# A minibinder against a RimI-like acetylase

A glutamate on a target helix stood out at this site, with aromatic, aliphatic and charged binder side chains gathered around it. The target was the ribosomal protein S18 acetylase RimI-like enzyme from Planococcaceae, and the binder was a helical protein of 65 residues. All structures and binding outcomes here were computed, and none was measured.

Target sequence: MKVTLEKAYEEDTLSLFDMQRRAFLPLLEKYQDYETSPATEPIERFYSKISSRQNDFFKILADGMLAGGICVERKGDKRFRISPLFVLPEFQGLGIAQETIRLTELIFSEAELWELSTLLEEQGNCYLYEKMGYVKIGVNKKLTMWATLVYYQKAVST

Starting binder: MTIKELLKLIKKLGLEEEREELKKEGITDENLIRFIELMKKINPKKSIKSAIKALVKANKKENPY

The predicted pose of the binder on its target:
Amino acid sequence: MKVTLEKAYEEDTLSLFDMQRRAFLPLLEKYQDYETSPATEPIERFYSKISSRQNDFFKILADGMLAGGICVERKGDKRFRISPLFVLPEFQGLGIAQETIRLTELIFSEAELWELSTLLEEQGNCYLYEKMGYVKIGVNKKLTMWATLVYYQKAVST
Amino acid sequence: MTIKELLKLIKKLGLEEEREELKKEGITDENLIRFIELMKKINPKKSIKSAIKALVKANKKENPY
């Protein structure tokens, strides 16, 4: 399955907002993280991510089909943050997220540090990031009785 | 809406600081115009002042994941 990234723009706001909500709704039901889940993100925050010059939001295409999204935030000093990365449920388990991370790191080849956070209890996601060279940092943050936020970094040397 | 009309609206609503904050975070006047138009379409009962303040608040908050 061929994965490509296509830059998203403001005209993509509503479709990507709906897609993000749909992709994260199962996790929201499982973890009940109503204050932090991308499934409950206000449209205003989503709009600010897609429109800000500090971010690059991409559509993830699998064999030309819209399969998810990834947003890359510029933190300064060649530091970049992934928030969020999502793949629609019907496209999960096909290696799309892994290939997306690989392509993203190639596109932003100037990056010296990658940052992200994810749910500790989603072991498959944690395994994926660790496979890609990300390491856990700092102290975990309890979000709910069922959800724990874990922080990852990947240093990219010259 | 034109940028001139936006600036009149911003002044009328007392949102000059909010506009400057959004610009510092990379939200241009053109982006703000399109945001206002979007919000009128999808949530016409929400005031423009409330929507812009929500945008400023949301732009300051980092998503956990």

That glutamate was target Glu44. The binder's third and fourth helices lay against it, the third also reaching target Glu10 and Leu14, while the binder's C-terminal tail extended to nearby loops and strands. Each variant made replacements in the current lead, initially the starting binder, and was compared with it.

## The tail and the third helix

Variant 1 was Glu62→Thr + Pro64→Ser, in the tail. Glu62 had formed a salt bridge with target Arg81, and Pro64 had rested against target Thr36 and Leu149. Grafting the pair onto the current lead left its predicted grip about the same, so neither was kept. Ser64 retained only a backbone hydrogen bond to Arg81, and the salt bridge vanished, suggesting it was dispensable.

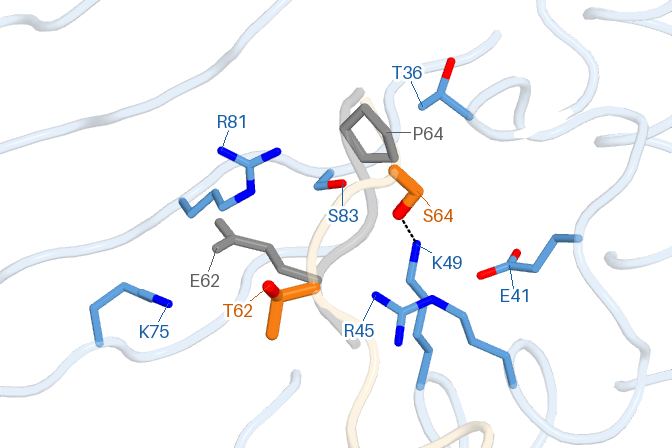
Glu62→Thr + Pro64→Ser near target Thr36, Arg45 and Arg81, with old side chains gray, new ones orange and target residues blue. Each close-up shows one of several predicted models, with close polar atoms joined by dashes; some don't hold up in repeat predictions, and the text doesn't count them.

Variant 2 made Asn31→Tyr + Arg34→Lys in the third helix, where Asn31 had hydrogen-bonded to target Glu10 and Arg34 had paired with its charge. With both acquired, the complex was predicted to be about as stable as before, and the lead stayed. Tyr31 leaned on target Glu10 and Ser51, while Lys34 preserved the salt bridge, so either positive residue seemed to serve.

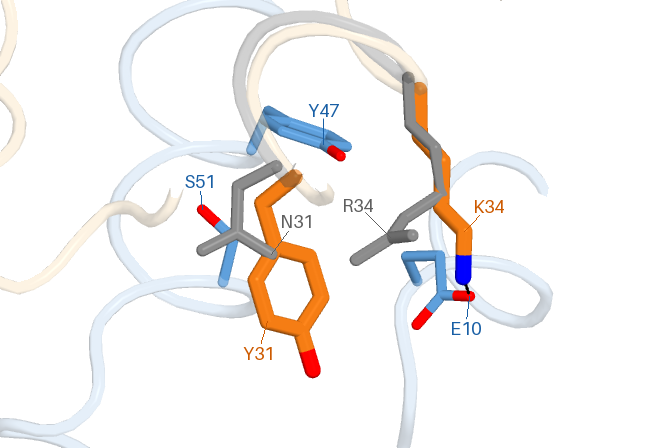
Asn31→Tyr + Arg34→Lys beside target Glu10, Tyr47 and Ser51.

Variant 3, Arg34→His + Phe35→Ile, changed the same arginine and a ring that had lain against target Glu44 and Tyr47. As modeled, it appeared to impair binding and was dropped. No reliable placement emerged, though losing either the charge or the broad aromatic surface could have mattered.

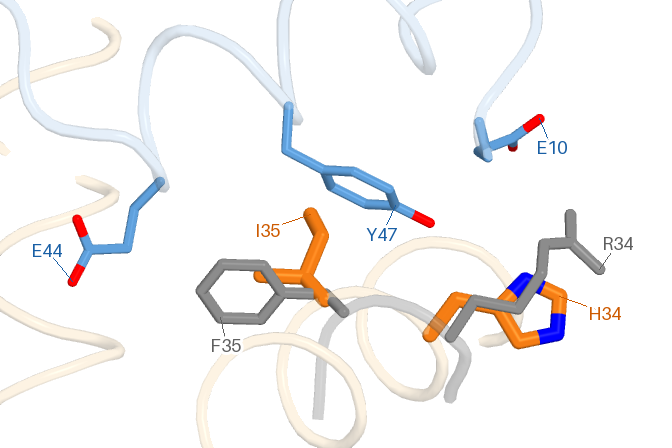
Arg34→His + Phe35→Ile with target Glu10, Glu44 and Tyr47.

Variant 4 was Asn31→Trp + Ala54→Ile. Asn31 had touched target Glu10, Tyr47 and Ser51, and Ala54, in the fourth helix, target Glu44. The prediction flagged a possible no-op for affinity, and the lead stood. Trp31 covered target Tyr47, Ser48 and Ser51, and Ile54 reached target Pro42. Binder Glu25 and Gly26 lost backbone hydrogen bonds to target Ser52 and Arg53, perhaps offsetting the added packing.

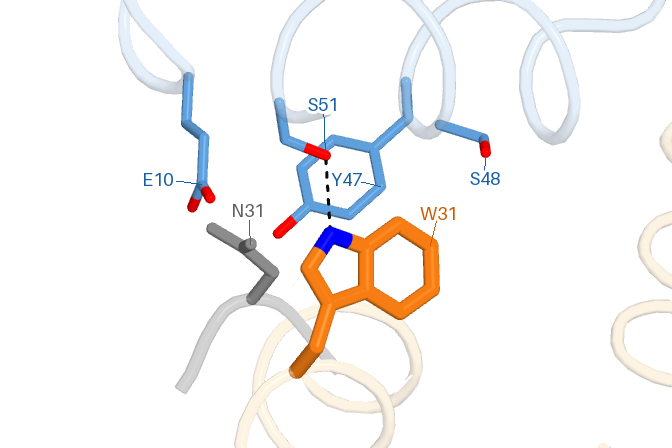
Asn31→Trp among target Glu10, Tyr47, Ser48 and Ser51.

Variant 5 combined Phe35→Ile + Asn63→Phe. Phe35 had contacted target Glu44 and Tyr47, while Asn63, in the tail, had hydrogen-bonded to target Glu41 and Arg45. Adding these to the current lead loosened its predicted grip, and they were set aside. The binding geometry was uncertain, but Phe35→Ile had now featured in two losses, hinting that the ring mattered.

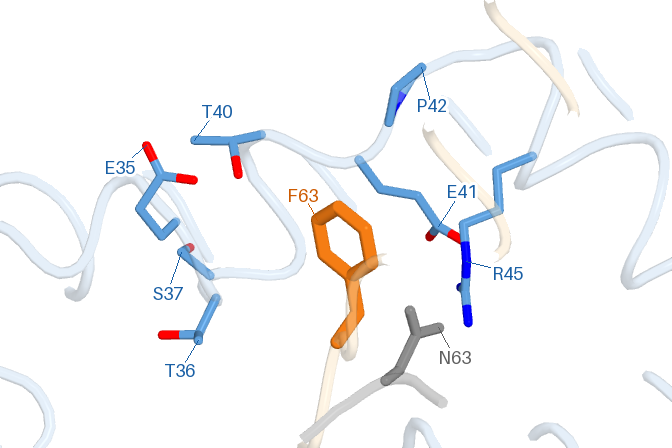
Asn63→Phe near target Thr36, Glu41, Pro42 and Arg45.

Variant 6 was Lys46→Ala + Pro64→Arg + Tyr65→Val. Lys46, in a loop, had formed a salt bridge with target Glu44, and Pro64 had touched target Thr36 and Leu149. Tyr65 had nestled among target Phe24, Pro38, Thr118 and Leu119, hydrogen-bonding to Asp33. With these replacements, the complex was expected to be less stable, so the lead remained. No dependable pose was available to separate their effects.

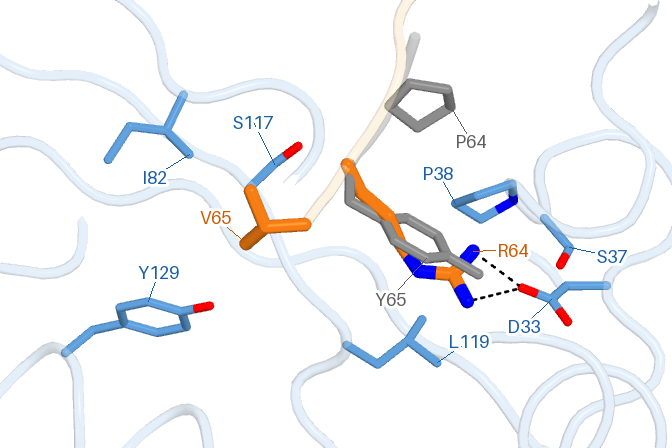
Pro64→Arg + Tyr65→Val with target Asp33, Pro38, Ser117 and Leu119.

## The charged edges

Variant 7 was Lys23→Leu + Asn31→Arg. Lys23, in the second helix, had grazed target Arg53, and Asn31 had hydrogen-bonded to target Glu10. The modeled pair appeared to leave binding unaffected and was not adopted. Arg31 gained a salt bridge with Glu10, but Leu23 made no lasting contact and binder Ile27 lost its packing against target Ser52. Position 31 seemed tolerant of quite different side chains.

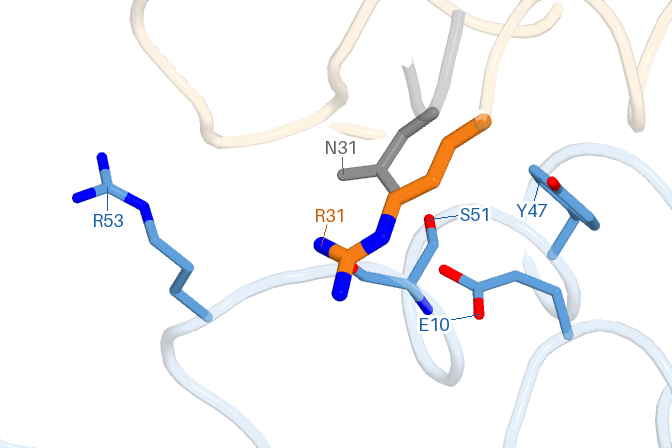
Asn31→Arg beside target Glu10, Tyr47, Ser51 and Arg53.

Variant 8, Arg34→Gln + Lys46→Ala + Glu62→Lys, replaced the salt-bridge partners of target Glu10, Glu44 and Arg81, respectively. The prediction flagged a possible affinity loss, and the variant was discarded. The binder could not be placed with confidence. Removing several charge pairs together was a plausible cause.

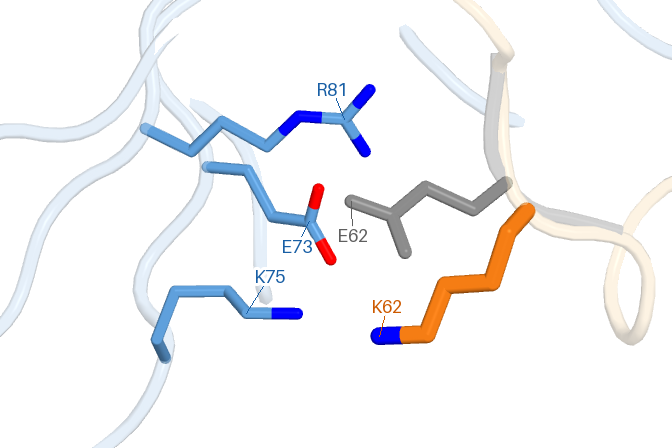
Glu62→Lys near target Glu73, Lys75 and Arg81.

## The helical face and the tail

Variant 9 was Ile42→Gln + Leu55→Glu + Asn63→Leu. Ile42, in the third helix, had touched target Leu14 and Ile43; Leu55, in the fourth, target Glu44 and Ser48; and Asn63, target Glu41 and Arg45. Grafting them on weakened the computed grip, so the lead was retained. No trustworthy pose resulted. A polar group on a nonpolar patch, or an acid beside Glu44, might have been unfavorable.

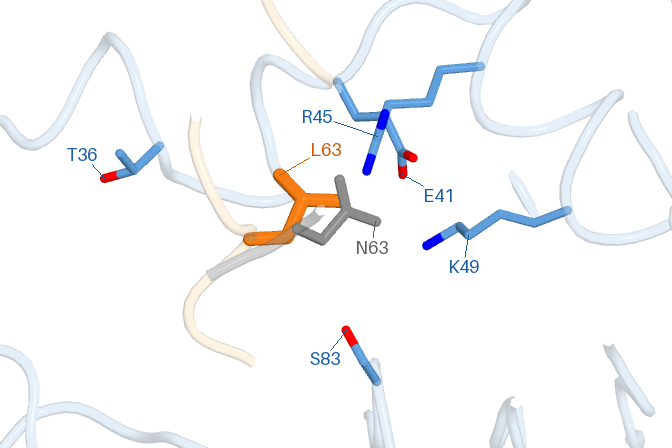
Asn63→Leu with target Thr36, Glu41, Arg45 and Lys49.

Variant 10 made Leu38→Val + Glu62→Ala + Pro64→Gly. Leu38, in the third helix, had met target Leu14, while Glu62 and Pro64 had engaged target Arg81 and its surroundings. Once the binder acquired these, the complex was predicted to be less stable, and they were dropped. Its arrangement was unresolved, but shorter side chains and a floppier tail could both have contributed.

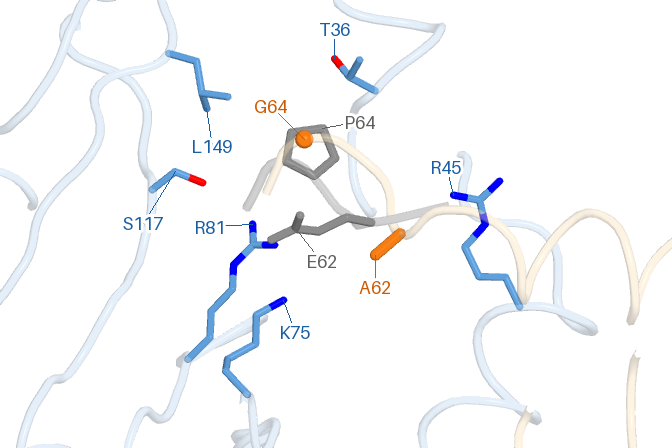
Glu62→Ala + Pro64→Gly near target Thr36, Arg81, Ser117 and Leu149.

Variant 11, Leu38→Ile + Ala54→Ser, altered residues resting on target Leu14 and Glu44, respectively. In the model it appeared to impair binding, and it was not kept. No clear pose was found. Both β-branched residues tried at position 38 had accompanied losses, so leucine's shape possibly suited this helix better, although neither was tested alone.

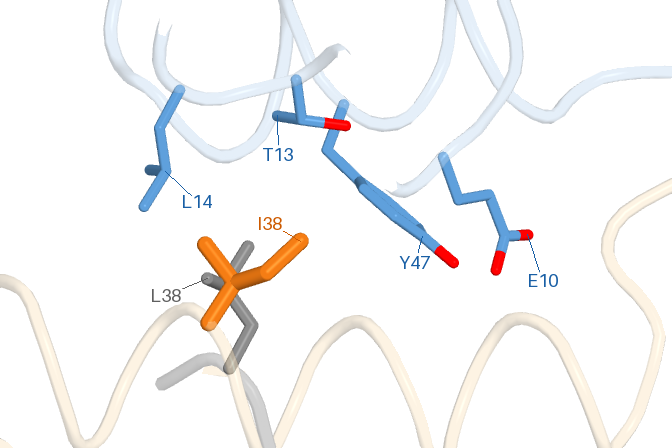
Leu38→Ile among target Glu10, Thr13, Leu14 and Tyr47.

Variant 12 was Glu25→Leu + Asn63→Phe. Glu25, in the second helix, had made a backbone hydrogen bond to target Ser52, and Asn63 had bonded to target Glu41 and Arg45. The prediction flagged a possible large affinity gain, and this became the current lead. Leu25 kept the backbone bond, while Phe63 spread across target Thr36, Ser37, Thr40, Glu41, Pro42 and Arg45. Binder Lys61 also gained a salt bridge with target Glu35. The ring's coverage of this loop was the likeliest explanation, though it was not isolated, and this cast further suspicion on Phe35→Ile in variant 5.

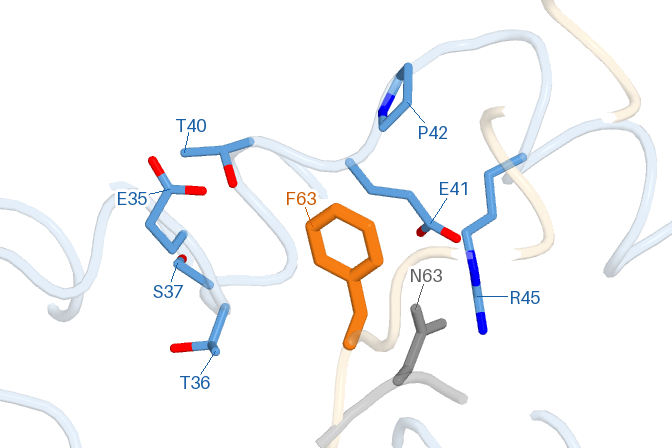
Asn63→Phe with target Thr36, Ser37, Thr40, Glu41, Pro42 and Arg45.

## Around target Tyr47

Variant 13 was Arg34→Lys + Phe35→Tyr. Arg34 had paired with target Glu10, and Phe35 had lain against target Glu44 and Tyr47. Grafting both onto the current lead improved its predicted grip, and they were carried forward. Lys34 still touched Glu10, Tyr35 kept the ring contacts and added a backbone hydrogen bond to Tyr47, and binder Leu38 reached target Thr13. Since Lys34 had appeared in a neutral variant, tyrosine seemed the likelier contributor.

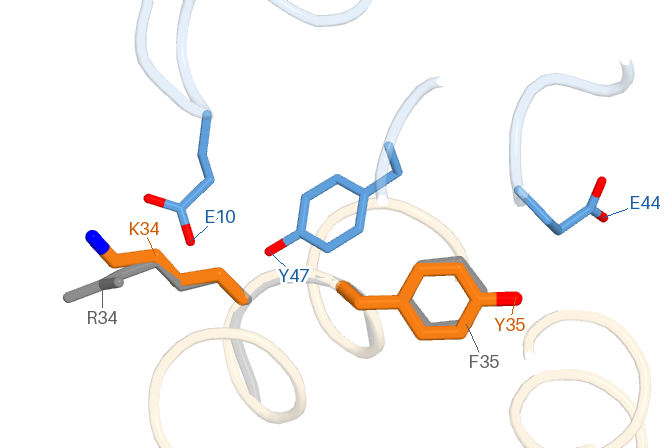
Arg34→Lys + Phe35→Tyr beside target Glu10, Glu44 and Tyr47.

Variant 14 was Leu22→Phe + Asn31→Gln + Leu55→Gly. Leu22, in the second helix, had lacked a consistent target contact; Asn31 had met target Glu10, Tyr47 and Ser51; and Leu55, target Glu44. With these acquired, the complex was predicted to be more stable, making this the current lead. Phe22 brushed target Ser48, Gln31 hydrogen-bonded to the backbone of Ser51, and Gly55 scarcely reached Glu44. Binder Met39 and Asn59 settled against target Glu44 and Arg45 as some other contacts lapsed, suggesting a repacking that no single replacement could be credited with.

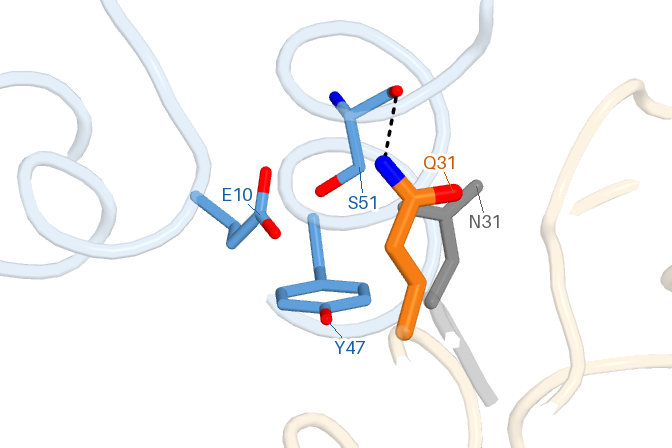
Asn31→Gln near target Glu10, Tyr47 and Ser51.

## The fourth helix and the aromatic contacts

Variant 15 was Tyr35→Arg + Ala54→Gly + Tyr65→Glu. Tyr35 had engaged target Glu44 and Tyr47, Ala54 had skimmed Glu44, and Tyr65 had sat among target Phe24, Pro38, Leu119 and Leu149, bonding to Asp33. The modeled combination appeared to impair binding severely and was rejected. No credible pose remained. Removing both rings and bringing an acid toward Asp33 were plausible causes.

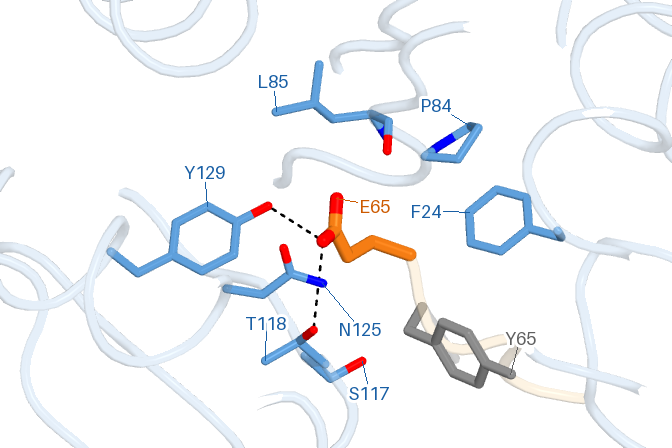
Tyr65→Glu with target Phe24, Pro84, Ser117 and Thr118.

Variant 16 made Ala58→Asp + Phe63→Met. Ala58, in the fourth helix, had touched target Pro42 and Arg45, and Phe63 had covered the target loop from Thr36 to Pro42. The prediction flagged a possible affinity loss, so the lead stayed. Asp58 sat near the like charge of target Glu44, and Met63 packed against only target Glu41 and Arg45. Repulsion, reduced coverage or both could have been responsible.

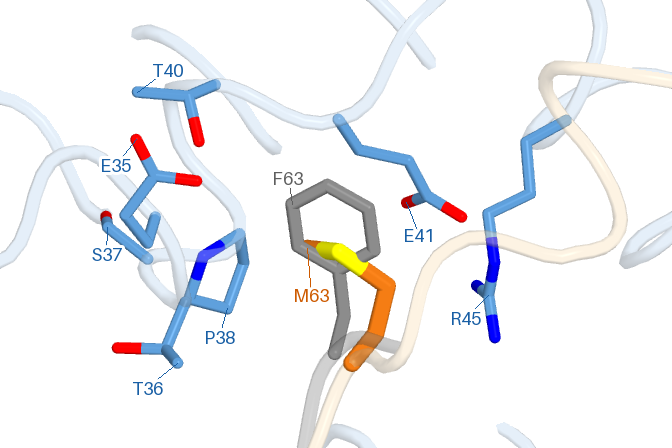
Phe63→Met near target Thr36, Ser37, Glu41 and Arg45.

Variant 17 was Phe22→Met + Glu62→Met + Phe63→Met. Phe22 had lightly touched target Ser48, Glu62 had grazed target Glu35 and Arg45, and Phe63 had covered the same loop. Adding these to the current lead greatly loosened its predicted grip, and none was kept. Met22 and Met62 made only marginal contacts, and Met63 again covered less than the ring. That probably contributed, but the contacts did not explain why this loss exceeded the previous one.

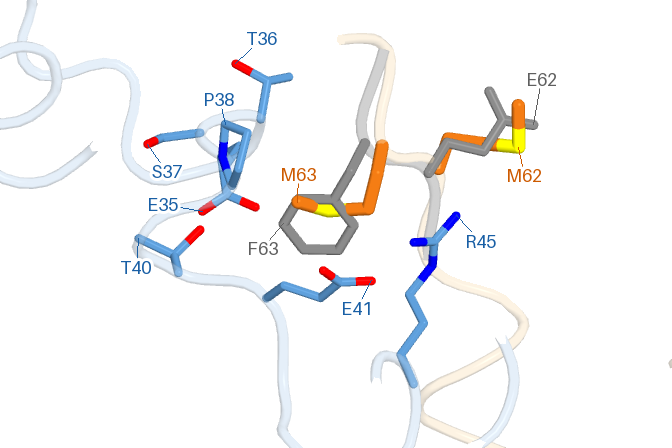
Glu62→Met + Phe63→Met with target Glu35, Thr36, Glu41 and Arg45.

## The whole interface

The best design overall was variant 14, predicted to bind far better than the start. It carried Leu22→Phe + Glu25→Leu + Asn31→Gln + Arg34→Lys + Phe35→Tyr + Leu55→Gly + Asn63→Phe.

Final binder: MTIKELLKLIKKLGLEEEREEFKKLGITDEQLIKYIELMKKINPKKSIKSAIKAGVKANKKEFPY

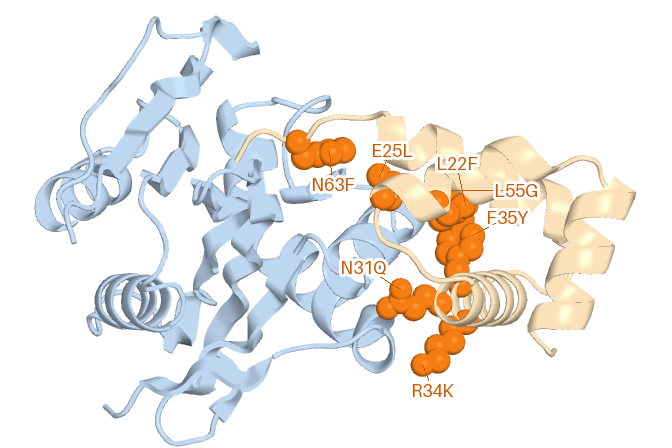
The final complex, with the target pale blue, the binder pale orange and side chains that differ from the start as orange spheres.

The predictions favored aromatic residues at three binder positions: phenylalanine at 63 across the target loop from Thr36 to Pro42, tyrosine at 65 among nonpolar residues near target Asp33, and tyrosine at 35 against target Glu44 and Tyr47. The favored designs also kept leucine at 38 and isoleucine at 42 against target Leu14, and positive side chains at 34 and 46 opposite target Glu10 and Glu44. Binder position 31 accepted varied side chains, with glutamine in the best design, and position 55 did not need bulk.

Because replacements always came in groups, the cautions remained inferences. The predictions disfavored giving up those rings, placing β-branched residues at binder position 38, removing several salt bridges at once, and putting acids at binder positions 55 or 58, close to target Glu44.